Side-chain changes in a minibinder against an OB domain

The binder covers a surface of strands and adjoining loops on an OB domain-containing protein from Sarcoptiformes, where aromatic side chains lie among lysines and small polar residues. All structures and binding effects here are computed estimates, which only experiment could confirm.

Target sequence: MDQSVTQIRDLKHGLKGVNLIAIVLEVGRPNITKEDHEIRTCKIADRSGSINICVWDEPGLHLQPGDICRIVKGYTSLWKGCLTVYTGKVGKIQKIGDYCLVFSEVPNMSDINPEFPQQIPNK

Starting binder, a largely helical chain of 75 residues: QNQFEFLLNVLDMPPGERNHRAMERFGREIGNEEDEELEDIVIDVFDLLQITGDKEAVAREFFRRFNELKRRRRQ

Structure prediction before any mutation:
């Protein structure tokens, strides 16, 4: 089911309905919320670049570097100037294979960009 | 503790956790924690925080849209 697949380099904040095909490069340690949910930040890439993605709970348990995944109905947002993809409650990340995928780590779309809004102080 | 105060606290969290917490709490009220229309509201409204920095305004706009969603679904 290959709906309009976006290249990672073309991602910007505020996008919804994001569909990607990417290889997992890194799987971060889980961060456990107070509600006992596991959040992992992973680095994914396609031929156009790389970006961080936050995945929730069980899908994150099974991700490994080298997995090729489809992201369906993800969204993007900024946190402290860093662009990140989120699956959220509606979106999904699905392993579709272990085939070789041509990828580039550059540009890393999650690098801090001083032109993006930084954290808004409200404490 | 009321829903407004809950949302103000949640708005301090990183976007993934913030949005997830909102979907659980308000999705439960409408019977679907994976509701696409609710998540569109959450994404659109909560991202305004990065532009305005005004948690109270963001929370008020969220409830305006959430209450309208609930009204439409009672029919």
């Amino acid at each position: 089911m290959d709906q309009s697949v976006t290249q990672i380099r073309d991602l910007k904040h505020g996008l919804k309905g994001v569909n990607l095909i990417a290889i997992v490069l890194e799987v971060g340690r889980p961060n456990i919320t107070k509600e006992d949910h596991e959040i992992r930040t992973c680095k994914i890439a396609d031929r156009s670049g790389s970006i961080n993605i936050c995945v929730w709970d069980e899908p994150g348990l099974h991700l490994q570097p080298g997995d090729i995944c489809r992201i369906v109905k993800g969204y993007t947002s900024l946190w402290k100037g860093c662009l990140t993809v989120y699956t959220g409650k509606v979106g999904k990340i699905q392993k579709i294979g272990d085939y070789c995928l041509v990828f580039s780590e550059v540009p890393n779309m999650s690098d801090i960009n001083p032109e993006f809004p930084q954290q808004i102080p409200n404490k | 503790q009321n829903q407004f105060e809950f949302l103000l606290n949640v708005l301090d969290m990183p976007p993934g956790e913030r949005n997830h917490r909102a979907m659980e709490r308000f999705g439960r009220e409408i019977g679907n924690e994976e509701d696409e229309e609710l998540e569109d509201i959450v994404i659109d409204v909560f991202d305004l925080l990065q532009i305005t920095g005004d948690k109270e305004a963001v929370a008020r706009e969220f409830f305006r849209r959430f209450n309208e969603l609930k009204r439409r679904r009672r029919q």

Each candidate is made from the working design, the best found up to that point, and is compared with it. Changes are always to the binder.

Candidate 1. The change is I43R, in helix 3, where the isoleucine packs on target K16 and Y75. Basically, it pushes predicted binding far downward. The arginine still reaches both residues, but brings a positive charge close to that of K16. The lysine loses its salt bridge with binder D44 and pairs with binder D40 instead, while binder E39 now packs on Y75. Charge repulsion probably contributes to the loss.

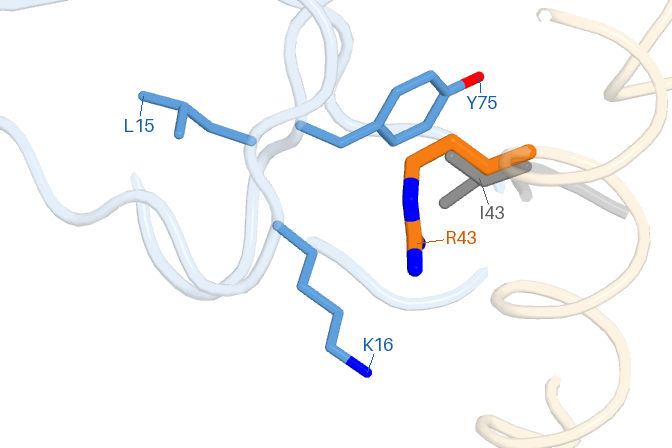
I43R near target L15, K16 and Y75, with the old side chain gray, the new one orange and target residues blue. Dashes in these pictures mark polar contacts in a single prediction; the description keeps to bonds found in a majority of the models.

Candidate 2. I43Q replaces the same isoleucine, against target K16 and Y75, with a neutral polar side chain. If it is introduced, the predicted verdict is severe impairment. No reliable bound arrangement emerges. Glutamine has no charge, so repulsion cannot explain both results here; the site seems to prefer a nonpolar group against the tyrosine ring and the lysine's carbon chain.

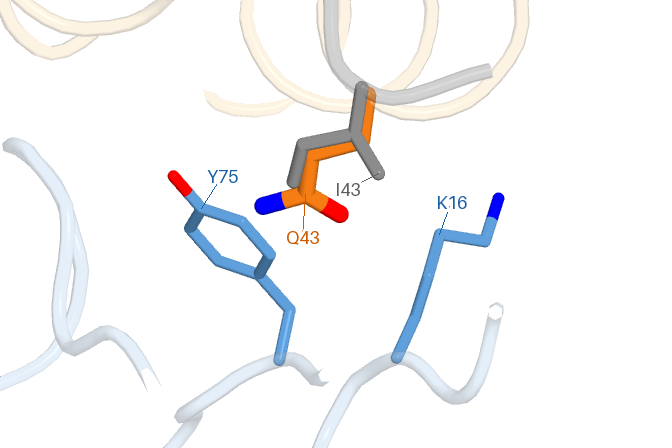
I43Q beside target K16 and Y75.

Candidate 3. P14Y changes a loop proline that rests on target W79. Versus the working design, it is predicted to bind far worse. The tyrosine touches target C54 and Y86 as well as W79, but the binder shifts, and its R21 and D44 stop packing on target E35 and K16, respectively. The larger ring may gain local contacts at the expense of the overall fit.

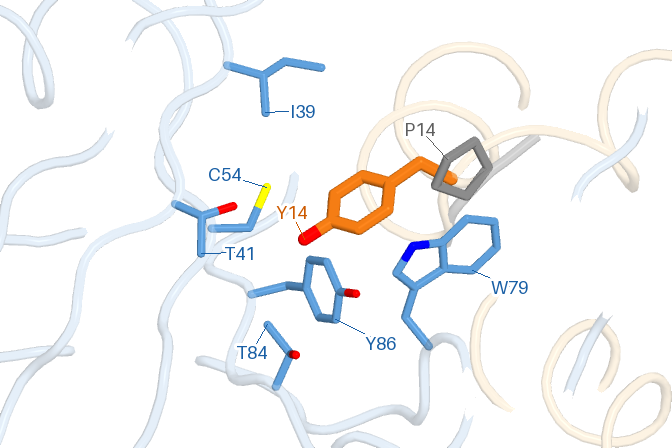
P14Y among target I39, C54, W79 and Y86.

Candidate 4. H20Y, D40Y, D44W and Q50I come together. Binder H20 packs on target W56 and K89, D40 grazes target K16, D44 forms a salt bridge with that lysine, and Q50 hydrogen-bonds to target S77 and the backbone of L78. Predicted binding after these changes is greatly reduced. The model cannot place the binder with confidence. Trading polar partners for bulky or nonpolar groups is a plausible cause, but no single change can be blamed.

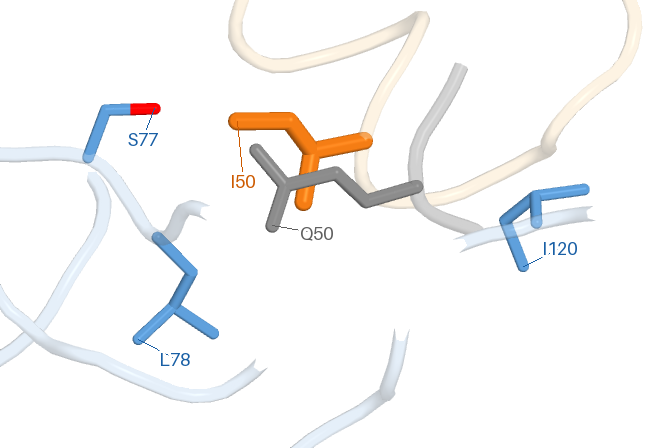
Q50I near target S77, L78 and I120, with the variant overlaid on the earlier design's pose.

Candidate 5. E24D shortens an acidic side chain in helix 2 that hydrogen-bonds to target H37. Engagement of the target is predicted to intensify. The aspartate forms a salt bridge with target K89 instead. Binder L49 also gains packing on target I120, while binder Q50 loses its bond to the target's L78 backbone. The shorter chain seems to set the negative charge in a better place for the lysine. E24D enters the working design.

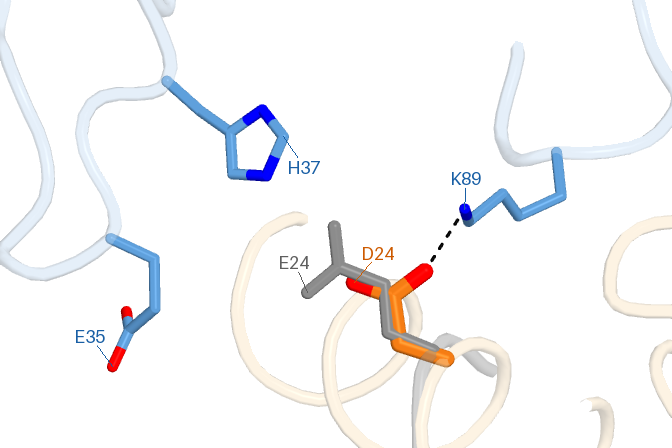
E24D with target E35, H37 and K89.

Candidate 6. This candidate combines H20D, D24N, D35Y and D47Q. Binder H20 lies on target W56 and K89, D24 pairs with K89, D35 brushes target V90, and D47 hydrogen-bonds to target S77. As far as predicted binding goes, the set is highly detrimental. Binder D20 bridges to K89 but sits near the like charge of target E35. Binder N24 hydrogen-bonds to both, Y35 packs on K89, and Q47 only skims target H13 and G14. The salt bridges from binder positions 24 and 33 to K89 are gone, which may matter, although the four effects cannot be separated.

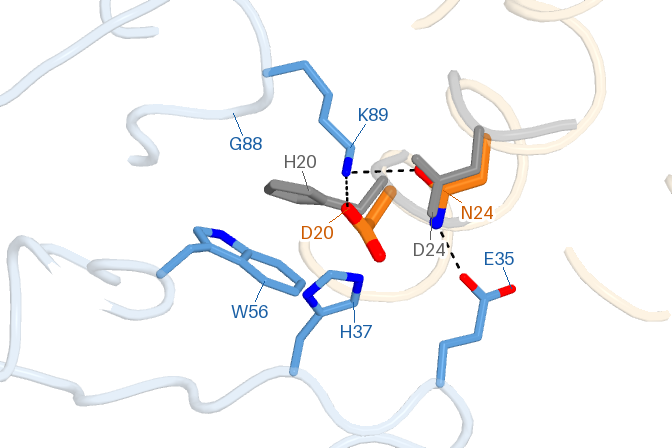
H20D and D24N near target E35, W56 and K89.

Candidate 7. H20R alone replaces the helix 2 histidine that packs on target W56 and K89. Basically, it moves predicted binding downward. The arginine keeps both contacts and adds a salt bridge with target D57, but it also places a positive charge near K89. That repulsion may outweigh the new pairing in this setting.

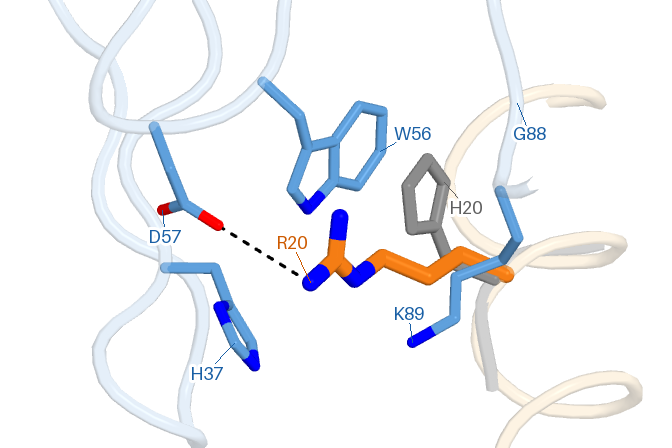
H20R with target W56, D57 and K89.

Candidate 8. H20R is joined by E33N, I43V and K55W. Binder H20 contacts target W56 and K89, loop residue E33 forms a salt bridge with K89, I43 packs on target K16 and Y75, and K55 in helix 4 has no steady partner. If all four are introduced, the predicted verdict is improvement. Binder R20, still close to K89, now hydrogen-bonds to the backbone of target G88, and N33 scarcely reaches the lysine. Binder V43 preserves the nonpolar packing, while W55 lies on target I120, N122 and K123 and bonds to the P121 backbone. Binder R18 also gains a hydrogen bond to target S77. Since H20R scores poorly alone, the gain presumably depends on its companions, but none can be credited individually. All four are carried forward.

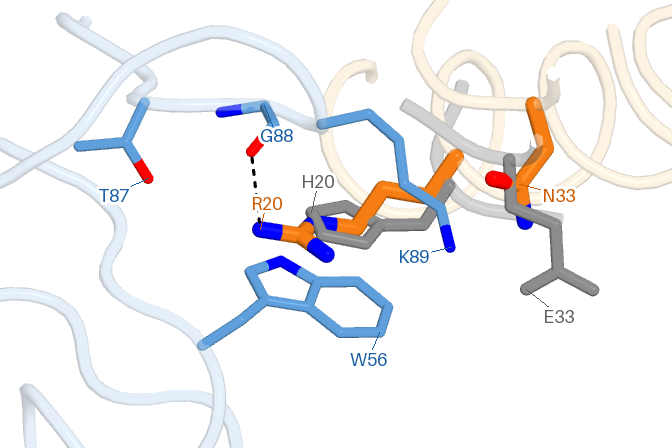
H20R and E33N near target W56, G88 and K89.

Candidate 9. The changes are G16D, M23F, D24L and L49K. Binder G16 lightly touches target W56, Y75 and Y86, M23 packs on target K89, D24 pairs with the same lysine, and L49 packs on target I120. Versus the working design, this candidate is expected to bind much more weakly. It has no dependable modelled position on the target. Losing the salt bridge and introducing charges beside nonpolar groups are both possible reasons.

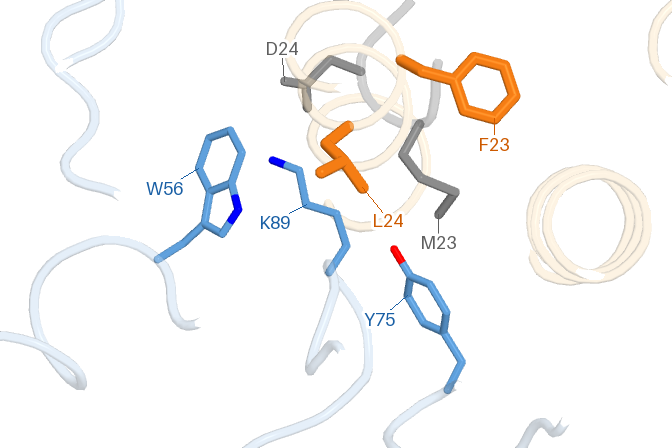
D24L and M23F near target W56, Y75 and K89, overlaid on the earlier design's pose.

Candidate 10. P15V replaces a helix 2 proline that packs on target S77, W79 and Y86. Binding after this change is predicted to fall sharply, and the binder's placement becomes uncertain. Valine is nonpolar and similar in size, which suggests that proline's ring shape or its restraint of the backbone matters here.

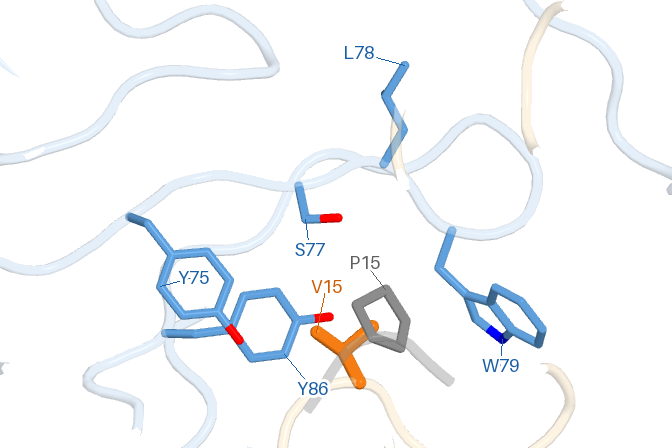
P15V among target S77, W79 and Y86, overlaid on the earlier design's pose.

Candidate 11. D24A removes the carboxylate that pairs with target K89. Predicted engagement of the target wanes greatly, with no convincing complex remaining. Alanine suits a helix well, so the missing charge is the likelier cause. This fits the poor predictions for the combinations carrying asparagine or leucine here.

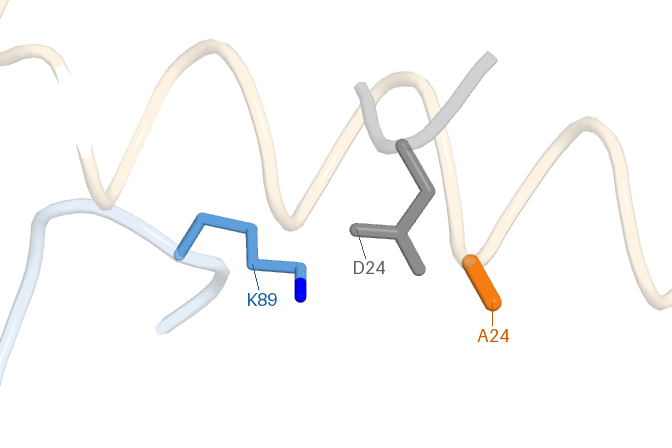
D24A beside target K89, overlaid on the earlier design's pose.

Candidate 12. P14I puts a branched nonpolar side chain in place of the loop proline on target W79. As far as binding goes, it is predicted to be very harmful. The model finds no trustworthy fit. With tyrosine also faring badly, hydrophobic contact seems insufficient; proline may hold the loop in the shape that meets the tryptophan.

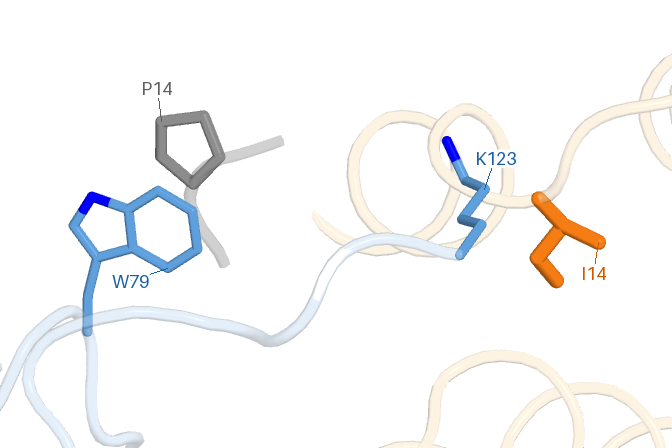
P14I near target W79 and K123, overlaid on the earlier design's pose.

Candidate 13. D47E lengthens a helix 3 aspartate that packs on and hydrogen-bonds to target S77. Basically, it leaves predicted binding about where it was. The glutamate bonds to target H13 instead and packs on H13 and G14. Binder R18 loses its bond to S77, and binder Q50 its contacts with target W79 and K80. Gains and losses appear to balance, and the working design keeps D47.

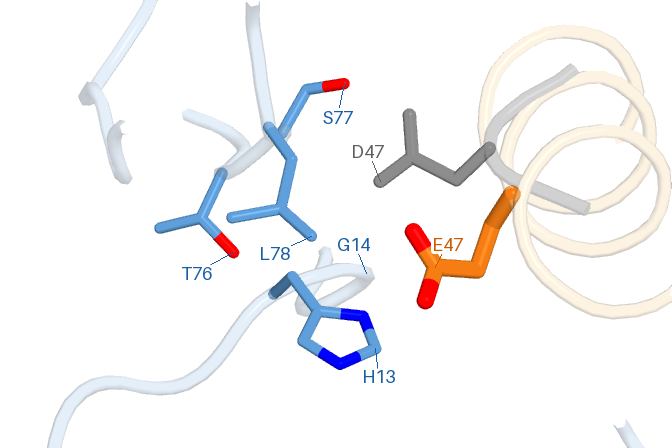
D47E with target H13, G14 and S77.

Candidate 14. P15Y places an aromatic ring where the proline meets target S77, W79 and Y86. If it is introduced, the predicted verdict is a large loss of binding. No well-defined complex results. Crowding is possible, but because the smaller valine also fares badly, a need for proline's geometry is the more consistent explanation.

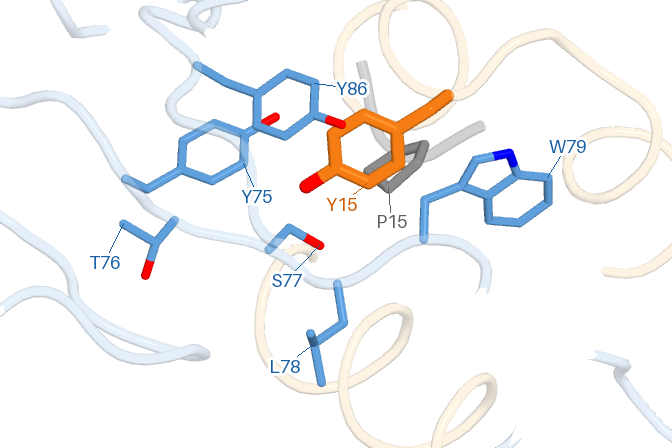
P15Y among target S77, W79 and Y86, overlaid on the earlier design's pose.

Candidate 15. R18H replaces the helix 2 arginine that hydrogen-bonds to target S77. Versus the working design, its predicted binding is far poorer, and its position on the target is unresolved. Candidate 13 loses the same bond at no net cost, so that contact alone does not explain the result. Arginine's reach or charge may matter in another way.

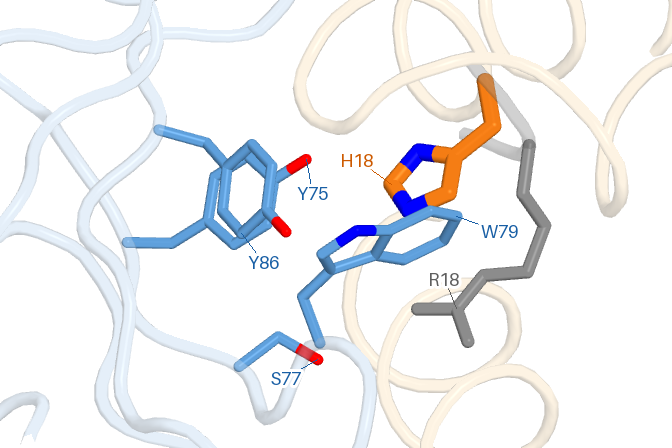
R18H near target Y75, S77, W79 and Y86.

Candidate 16. R60Q removes a positive charge from helix 4, at a position with no steady target contact. Predicted binding after this change is improved. The glutamine has no steady contact either, but binder D47 moves from target S77 to hydrogen-bond with H13 and the G14 backbone, and binder R18 releases S77. The effect is presumably indirect, perhaps through net charge or helix packing; the contacts do not establish a cause. R60Q is kept.

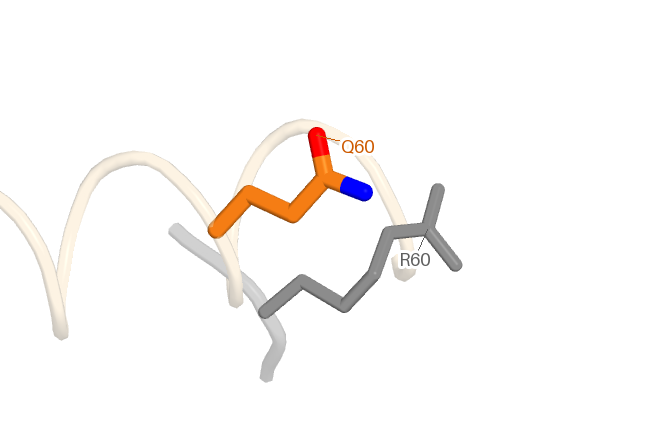
R60Q, with no target residue close enough to be drawn.

Candidate 16 is the best design overall, carrying H20R, E24D, E33N, I43V, K55W and R60Q. It is predicted to bind far better than the starting design, with a confidently modelled interface.

Final binder: QNQFEFLLNVLDMPPGERNRRAMDRFGREIGNNEDEELEDIVVDVFDLLQITGDWEAVAQEFFRRFNELKRRRRQ

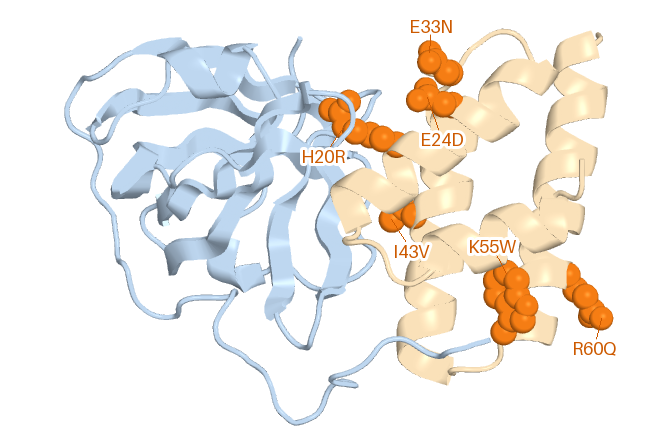
The final complex, with the target pale blue, the binder pale orange and side chains that differ from the start as orange spheres.

For this target, the predictions favor prolines at binder positions 14 and 15, against target W79 and Y86. They favor a short acid at binder position 24 to pair with target K89, and a branched nonpolar residue, isoleucine or valine, at position 43 against target K16 and Y75. Arginine is preferred to histidine at binder position 18, while position 47 accepts either acid.

In the final model, binder E17 and R20 cover target W56, and binder R21, E36 and D44 form salt bridges with target E35, K73 and K16, respectively, though only R20 among these is tested alone. It is favored only in combination with other changes. The contacts first made by binder W55 are not evident in the final interface, so its role remains uncertain.

The predictions argue against replacing either proline, removing the acid at position 24, or putting a polar or positive side chain at position 43. They also caution against adding bulk simply to gain contacts, since a larger side chain can touch more of this surface while the binder as a whole fits less well.